# Changes to a minibinder against a Myxococcota CheW-like protein

The target was a CheW-like domain-containing protein from Myxococcota.

Target sequence: MSGALLAMSVESLRVGLSVAVVQEIVDRPPSRPLPRAPAHLVGLASLRGAPLPLVDLGVLLSIGALPPREGRAVIAELEGGLRAGFLVSRVHGVIADAKRQRSTAPLDAALRTVTVGEVLSPDGVTLELDPHALFEVSRAC

Starting binder sequence: NNYSDYDYDDPGTLKDQLKFFIKNMVKSKESAKKFIKLLFEFYPENKEEVYKELIEALKESPNAKIFLEALKEFEEELRQ

Folding the sequences together gives this model.
Amino acid sequence: MSGALLAMSVESLRVGLSVAVVQEIVDRPPSRPLPRAPAHLVGLASLRGAPLPLVDLGVLLSIGALPPREGRAVIAELEGGLRAGFLVSRVHGVIADAKRQRSTAPLDAALRTVTVGEVLSPDGVTLELDPHALFEVSRAC
Amino acid sequence: NNYSDYDYDDPGTLKDQLKFFIKNMVKSKESAKKFIKLLFEFYPENKEEVYKELIEALKESPNAKIFLEALKEFEEELRQ
């Protein structure tokens, strides 16, 4: 499964994340907000007794906040124990044989910072997100 | 969160949310250490105030022993 992407969308924007960093996908869990935290941090949820930050990918990528209580959470983890649930509108499935290319679309700064390329499909373009860059911008804000 | 009709979605005070997390979401010393680490990562500009809010929340949480042990260990790890 090396090179496979999990395809998902935030509003109408299609993005992809390496399956290698995806732990699981769940319906958006209940969470509690953290006052005065960064706008993209919706709150904390409990996943098997451990706190899990929920990050609104729409806010993080400057698309717009997801409607309350809607969407799916894509649970991702990097080495060193970095873990978050990224909130998205929909999860579409896995692109197993992604034909990757450099991004040719003009991207605003938020997307450019975390986008490493794009994948073409019959349904259009899916922007491949760099998991490390994604986690870095989630914490910096 | 609580059901809201027409009003602002007000998360309350940080102390109130911390009391909820201490009571309901943190079940082990290891989980408490992870929570403390996340808390300070998400409030980098107000660490002293966040610490005060955490201590106040713990005073109002009668089953806070495991969390206090985690906080002590977190502080010791920072000194090393």

All structures and binding effects described here were predicted by computation, not measured in a laboratory.

1. The binder with p.Asn1Tyr + p.Gln17Leu was predicted to roughly match the starting design, which remained the reference. Tyr1 reached target Pro29 and Pro30, while Leu17, in the first helix, exchanged a hydrogen bond to target Arg32 and contact with Pro35 for packing against Arg32 and Leu34. Binder Phe21 and Tyr43 lost touch with target Leu34, so gains and losses may have cancelled.

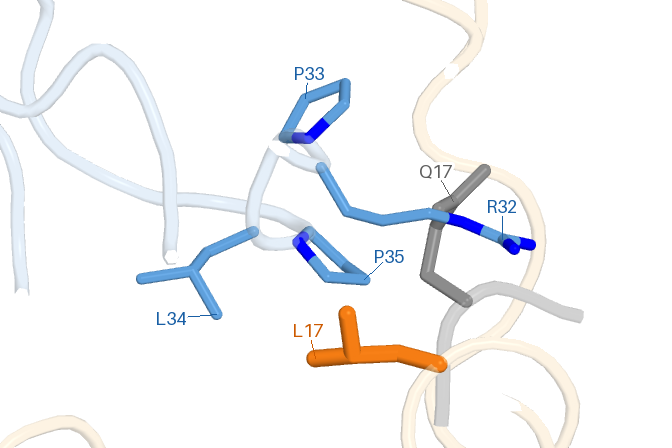
The p.Gln17Leu change beside target Arg32, Pro33, Leu34 and Pro35, with the old side chain in gray, the new one in orange and target residues in blue. Throughout, dashed lines are the polar contacts of just the one model drawn; a bond that most other predictions lack is treated as absent in the text.

2. The changes p.Glu41Leu + p.Tyr43Leu gave a stronger predicted binder, which became the reference. Glu41, in the second helix, had only grazed target Arg139, whereas leucine there formed a backbone-to-backbone hydrogen bond with target Ala140. Leu43 gave up the tyrosine's hydrogen bonds to the target backbone but still lay against target Leu34, Arg36 and Ala37. Compact nonpolar side chains may have seated this end of the helix better.

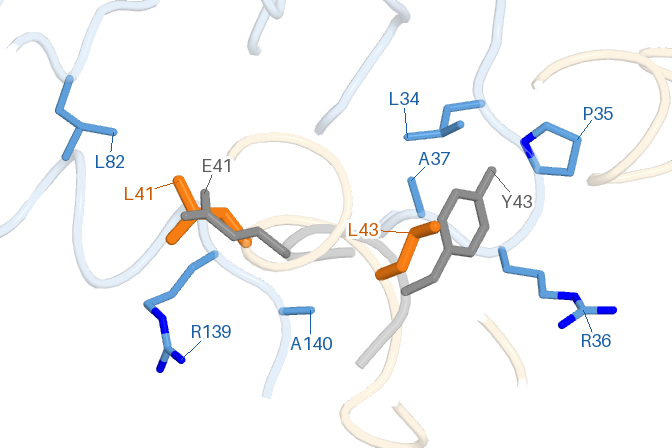
The p.Tyr43Leu and p.Glu41Leu changes with target Leu34 to Ala37, Leu82, Arg139 and Ala140.

3. With p.Lys34Leu + p.Asn46Gln, predicted recognition of the target improved, and both changes were carried forward. Neither original residue had made a steady contact. Binder Leu34 now rested on target Pro51, a natural partner for a nonpolar side chain, and the longer Gln46 reached target Arg36. Either could have accounted for the gain, which came despite the loss of a salt bridge between binder Glu53 and that arginine.

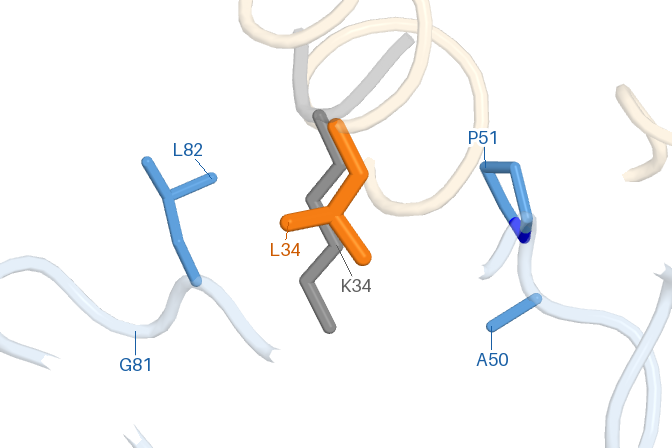
The p.Lys34Leu change near target Ala50, Pro51, Gly81 and Leu82.

4. When p.Gln17Asp + p.Leu41Glu was introduced into the reference, predicted binding declined sharply. The shorter Asp17 kept contact with target Pro35 but lost both the hydrogen bond and the packing with Arg32. Glu41 formed a salt bridge with target Arg139 and touched Leu82, yet lost the leucine's contacts with Phe135 and Ala140. Placing acids near the target's arginines was evidently not enough.

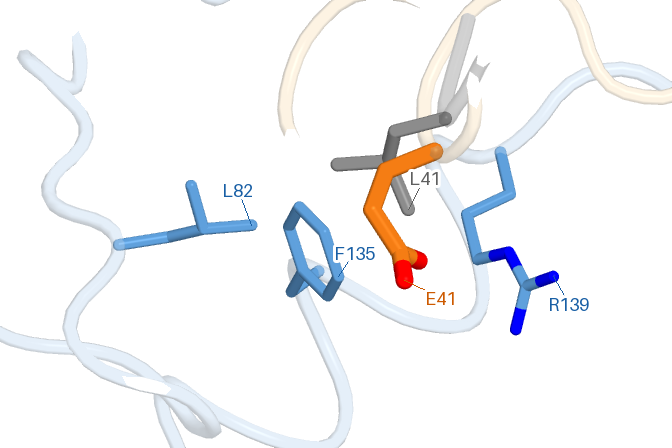
The p.Leu41Glu change near target Leu82, Phe135 and Arg139.

5. The variant with p.Phe20Gln + p.Gln46Leu was predicted to underperform the reference by a wide margin, and it could not be placed reliably on the target. Binder Phe20 had lain against target Arg32, and Gln46 against Arg36. Aromatic rings pair well with arginine, so losing the ring was a plausible cause, though the two changes were not separated.

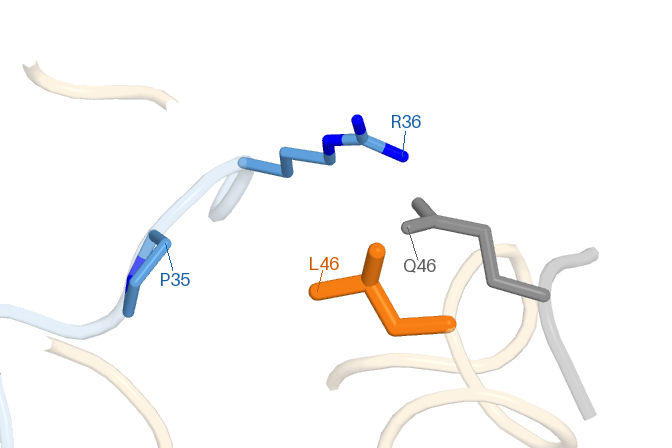
The p.Gln46Leu change beside target Pro35 and Arg36.

6. The pair p.Met25Ile + p.Lys37Arg left the binder about equally good in the prediction, and the reference was kept. Ile25, in the loop between the first two helices, held target Ser46 and Pro51 but lacked methionine's reach to Leu44 and Ala45. Arg37 preserved the packing on target Leu82 and added a hydrogen bond to the Gly80 backbone, with no net benefit.

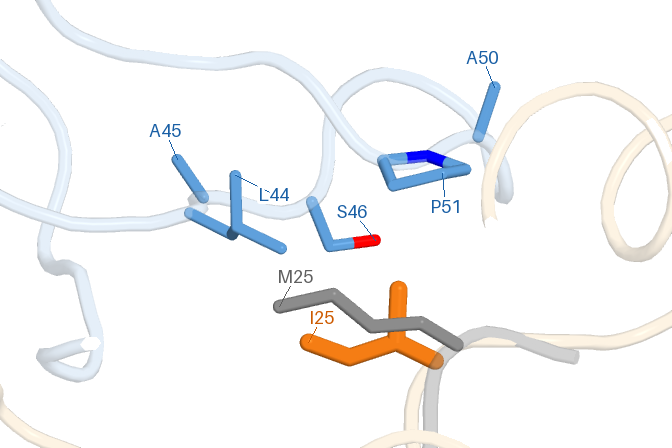
The p.Met25Ile change near target Leu44, Ala45, Ser46 and Pro51.

7. With p.Tyr3Ile + p.Leu38Met + p.Leu43Asp, predicted recognition deteriorated severely, leaving no dependable binding arrangement. Binder Tyr3 had covered target Ser31 and Arg32, and Leu38 had sat on Pro51 and Pro53. Asp43 put a charge where leucine had met target Leu34, Arg36 and Ala37, which may have been costly, but any of the changes could have contributed.

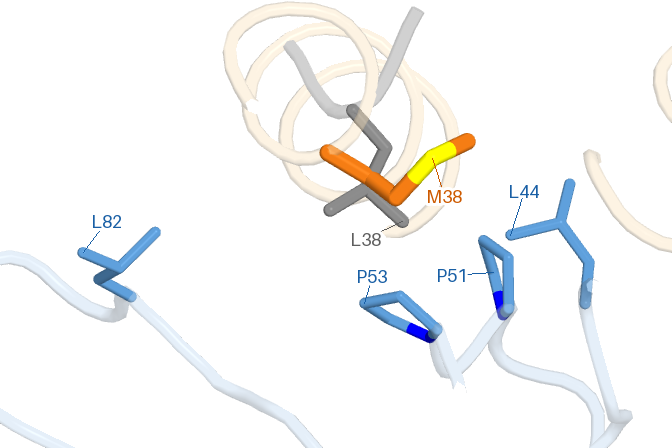
The p.Leu38Met change near target Leu44, Pro51, Pro53 and Leu82.

8. When p.Phe21Tyr + p.Phe42Met + p.Leu43Phe was introduced, computed binding fell far below that of the reference. Tyr21 added hydrogen bonds to the target backbone at Arg32 and Leu44, and Phe43 kept the leucine's partners. Met42, however, left target Pro38 and Pro53 for Leu34 and Leu44, and binder Leu41 lost target Arg139 and Ala140. The second helix may have fitted less well, or the new hydroxyl may have been costly to bury.

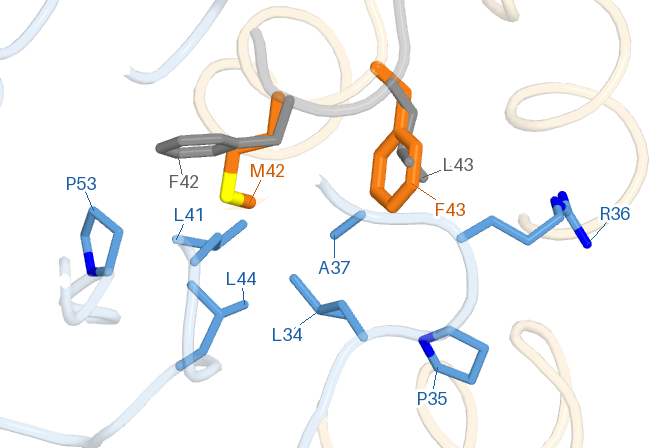
The p.Phe42Met and p.Leu43Phe changes with target Leu34 to Ala37, Leu41, Leu44 and Pro53.

9. The binder with p.Tyr3Leu + p.Ser4Glu was predicted to perform about as well as the reference and did not replace it. Leu3 gave up the tyrosine's packing on target Ser31 and Arg32 and only brushed Pro30, while Glu4 found no steady partner. The N-terminal loop apparently contributed little in this form.

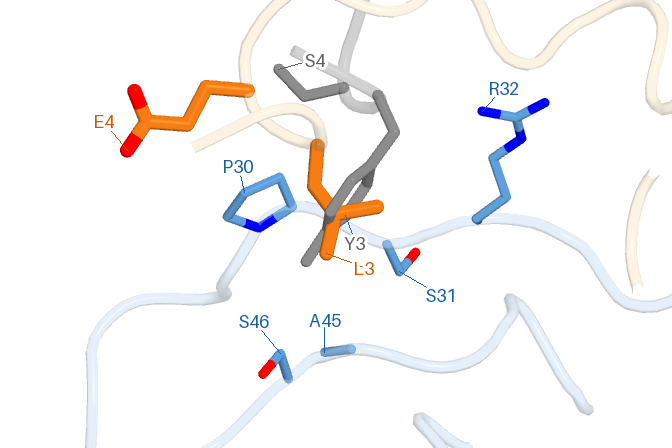
The p.Tyr3Leu and p.Ser4Glu changes near target Pro30, Ser31, Arg32, Ala45 and Ser46.

10. The changes p.Leu14Ala + p.Met25Gln produced a much weaker predicted binder, whose position on the target was uncertain. Binder Met25 had spanned target Leu44 to Ser46 and Pro51, a largely nonpolar surface that glutamine might suit poorly. Leu14 had only skimmed target Leu34 to Arg36, but shortening it could have loosened the first helix.

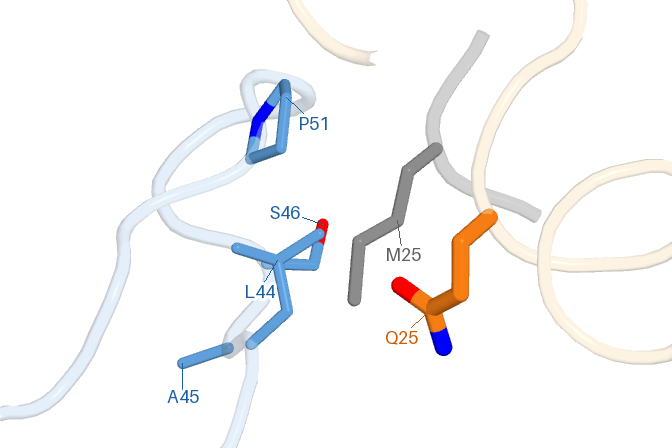
The p.Met25Gln change near target Leu44, Ala45, Ser46 and Pro51.

11. With p.Thr13Trp + p.Leu38Trp, modelled recognition worsened greatly, and no trustworthy complex emerged. Binder Thr13 had been peripheral, just touching target Pro35, whereas Leu38 had packed against Pro51 and Pro53. A tryptophan may have been too bulky for that site.

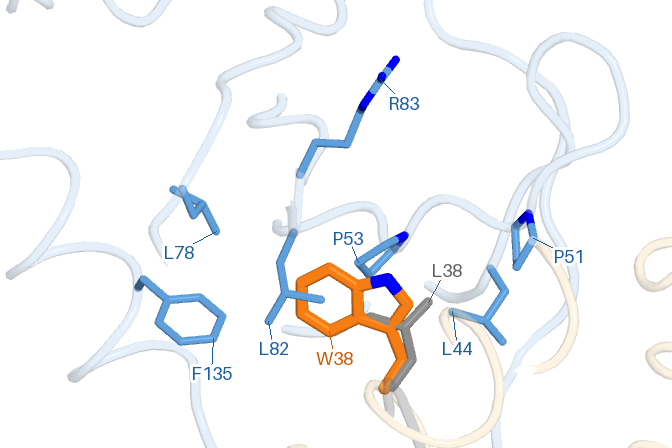
The p.Leu38Trp change among target Leu44, Pro51, Pro53, Leu82 and Phe135.

12. When p.Tyr3Trp + p.Val26Pro + p.Glu60Asp was introduced, predicted binding improved, and this variant became the reference. Trp3 extended the tyrosine's footprint from target Ser31 and Arg32 to Pro30, Ala45 and Ser46. The backbones of binder Asn2, Trp3 and Asp5 hydrogen-bonded to target Arg32, suggesting that the larger ring anchored the N-terminal loop. Pro26 gained contact with target Gly49, while position 60 still had no steady partner. Binder Leu41 lost its bond to target Ala140, which therefore seemed dispensable.

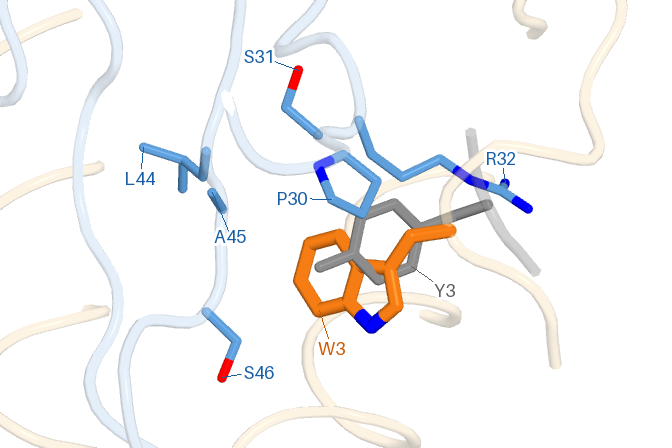
The p.Tyr3Trp change against target Pro30 to Arg32 and Leu44 to Ser46.

13. The binder with p.Trp3Tyr + p.Ser31Met was predicted to underperform the reference. Tyr3 touched the same target residues as tryptophan, but the backbone hydrogen bonds from binder positions 3 and 5 to target Arg32 disappeared. Met31, in the second helix, packed on target Ala50, which serine had only grazed. A looser N-terminal loop may have outweighed that contact.

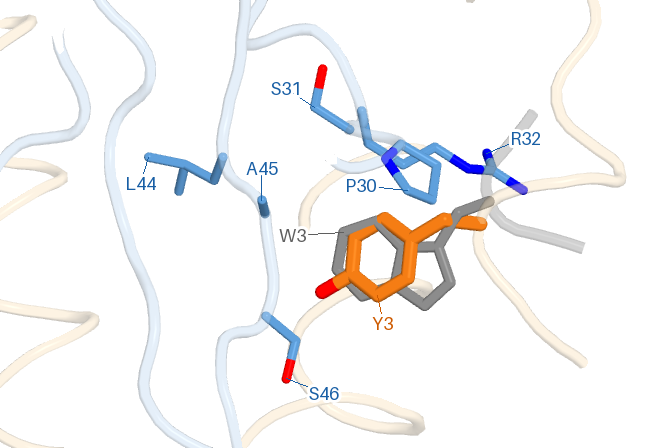
The p.Trp3Tyr change near target Pro30 to Arg32 and Leu44 to Ser46.

14. The pair p.Trp3Tyr + p.Ser28Thr left the binder weaker in the prediction. Neither side chain at binder position 28 made steady contact with the target. Tyr3 again kept its packing partners, but binder positions 2, 3 and 5 lost their backbone bonds to target Arg32, pointing to the loop as the likelier cause.

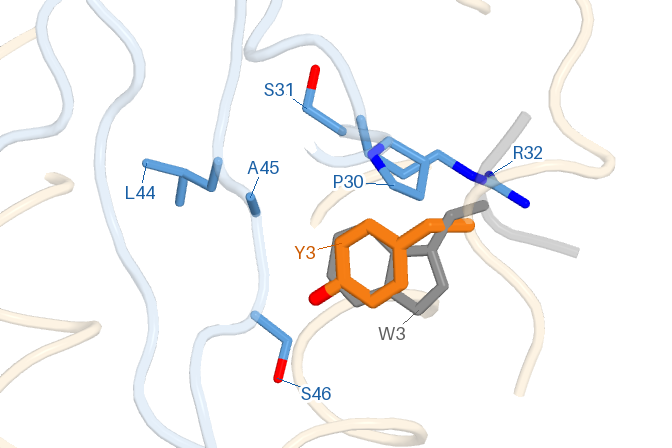
The p.Trp3Tyr change with target Pro30, Ser31, Arg32 and Leu44 to Ser46.

15. With p.Trp3Tyr + p.Leu14Ala, predicted recognition deteriorated steeply. Tyr3 left target Pro30 to Arg32 and touched only Leu44 to Ser46, and the loop's backbone bonds to Arg32 were lost. Binder Ala14 and Leu18 settled on target Pro35, while Phe21 gained target Pro33 and Leu34, as though the first helix had moved to fill the space left by leucine.

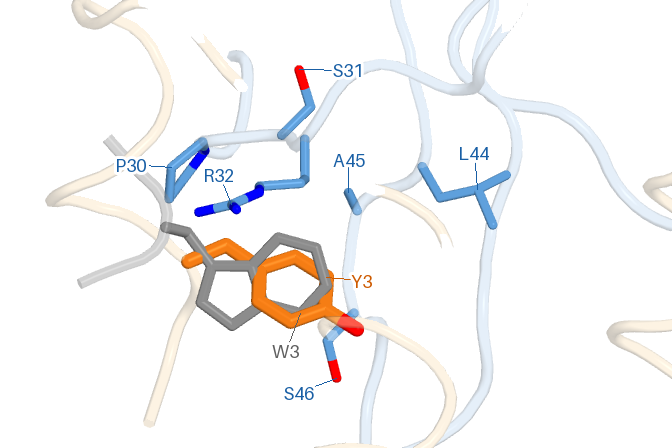
The p.Trp3Tyr change beside target Pro30 to Arg32 and Leu44 to Ser46.

16. When p.Trp3Tyr + p.Met25Ile was introduced, predicted binding held about steady, and the reference stayed. Ile25 met target Pro51 as methionine had. Tyr3 lost its own backbone bond to target Arg32 but added contact with Leu44, and binder Asn2 and Asp5 kept their bonds. Tyrosine thus appeared adequate when the rest of the loop stayed attached.

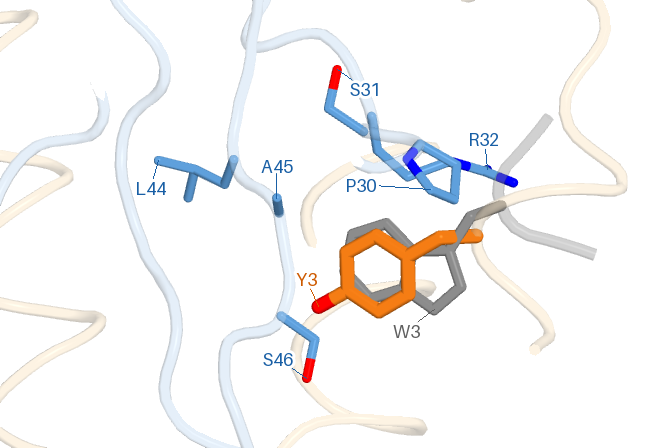
The p.Trp3Tyr change alongside target Pro30, Ser31, Arg32, Leu44, Ala45 and Ser46.

17. The binder with p.Trp3Tyr + p.Leu14Ala + p.Ser31Met was predicted to fall far short of the reference. It shifted on the target, Tyr3 lost target Ala45 and Ser46, and the loop's backbone bonds to Arg32 broke, although Met31 reached target Ala50. Only p.Leu14Ala distinguished it from variant 13, which had suffered less. Binder Leu14 therefore seemed to matter despite its faint contacts, perhaps by holding the first helix in position.

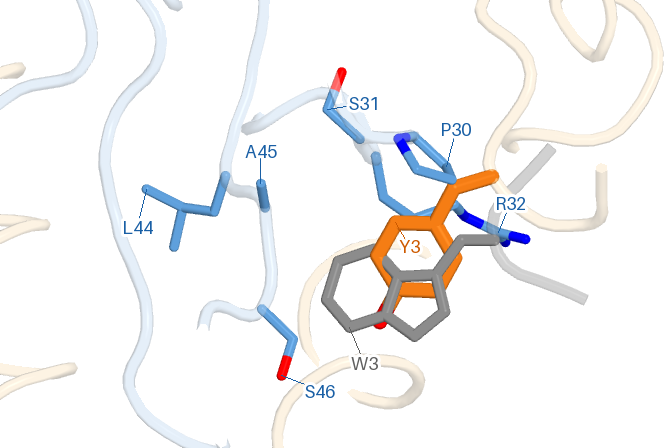
The p.Trp3Tyr change shown with target Pro30 to Arg32 and Leu44 to Ser46.

The best design overall was variant 12, which had a confidently modelled interface and was predicted to bind far better than the start. It carried p.Tyr3Trp + p.Val26Pro + p.Lys34Leu + p.Glu41Leu + p.Tyr43Leu + p.Asn46Gln + p.Glu60Asp.

Final binder sequence: NNWSDYDYDDPGTLKDQLKFFIKNMPKSKESAKLFIKLLFLFLPEQKEEVYKELIEALKDSPNAKIFLEALKEFEEELRQ

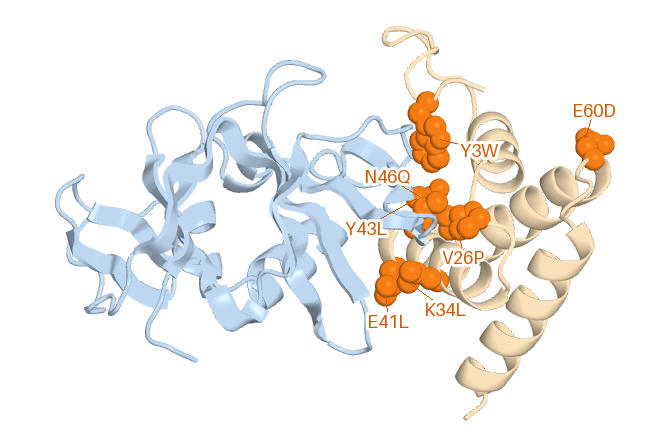
The whole final complex, with the target in pale blue, the binder in pale orange and side chains that differ from the start as orange spheres.

The predictions favored a binder that enclosed target Arg32 with aromatic side chains (Trp3, Tyr6, Phe20 and Phe21) and backbone hydrogen bonds from the N-terminal loop. They also favored a nonpolar face on the second helix, with binder Leu34 and Leu38 on target Pro51, Phe35 on target Leu44, Leu41 on target Leu82 and Arg139, and Phe42 on target Leu41, Pro53 and Phe135. Just beyond it, binder Leu43 and Gln46 lay against target Arg36. Binder position 25 accepted methionine or isoleucine, and position 14 did best as leucine.

The clearest thing to avoid was shrinking binder Leu14. The predictions also disfavored variants with acids at binder positions 17, 41 or 43, glutamine at 20 or 25, or replacements for Leu38 or Phe42, although these were only tried alongside other changes. New hydrogen bonds or salt bridges did not rescue variants that had lost nonpolar packing.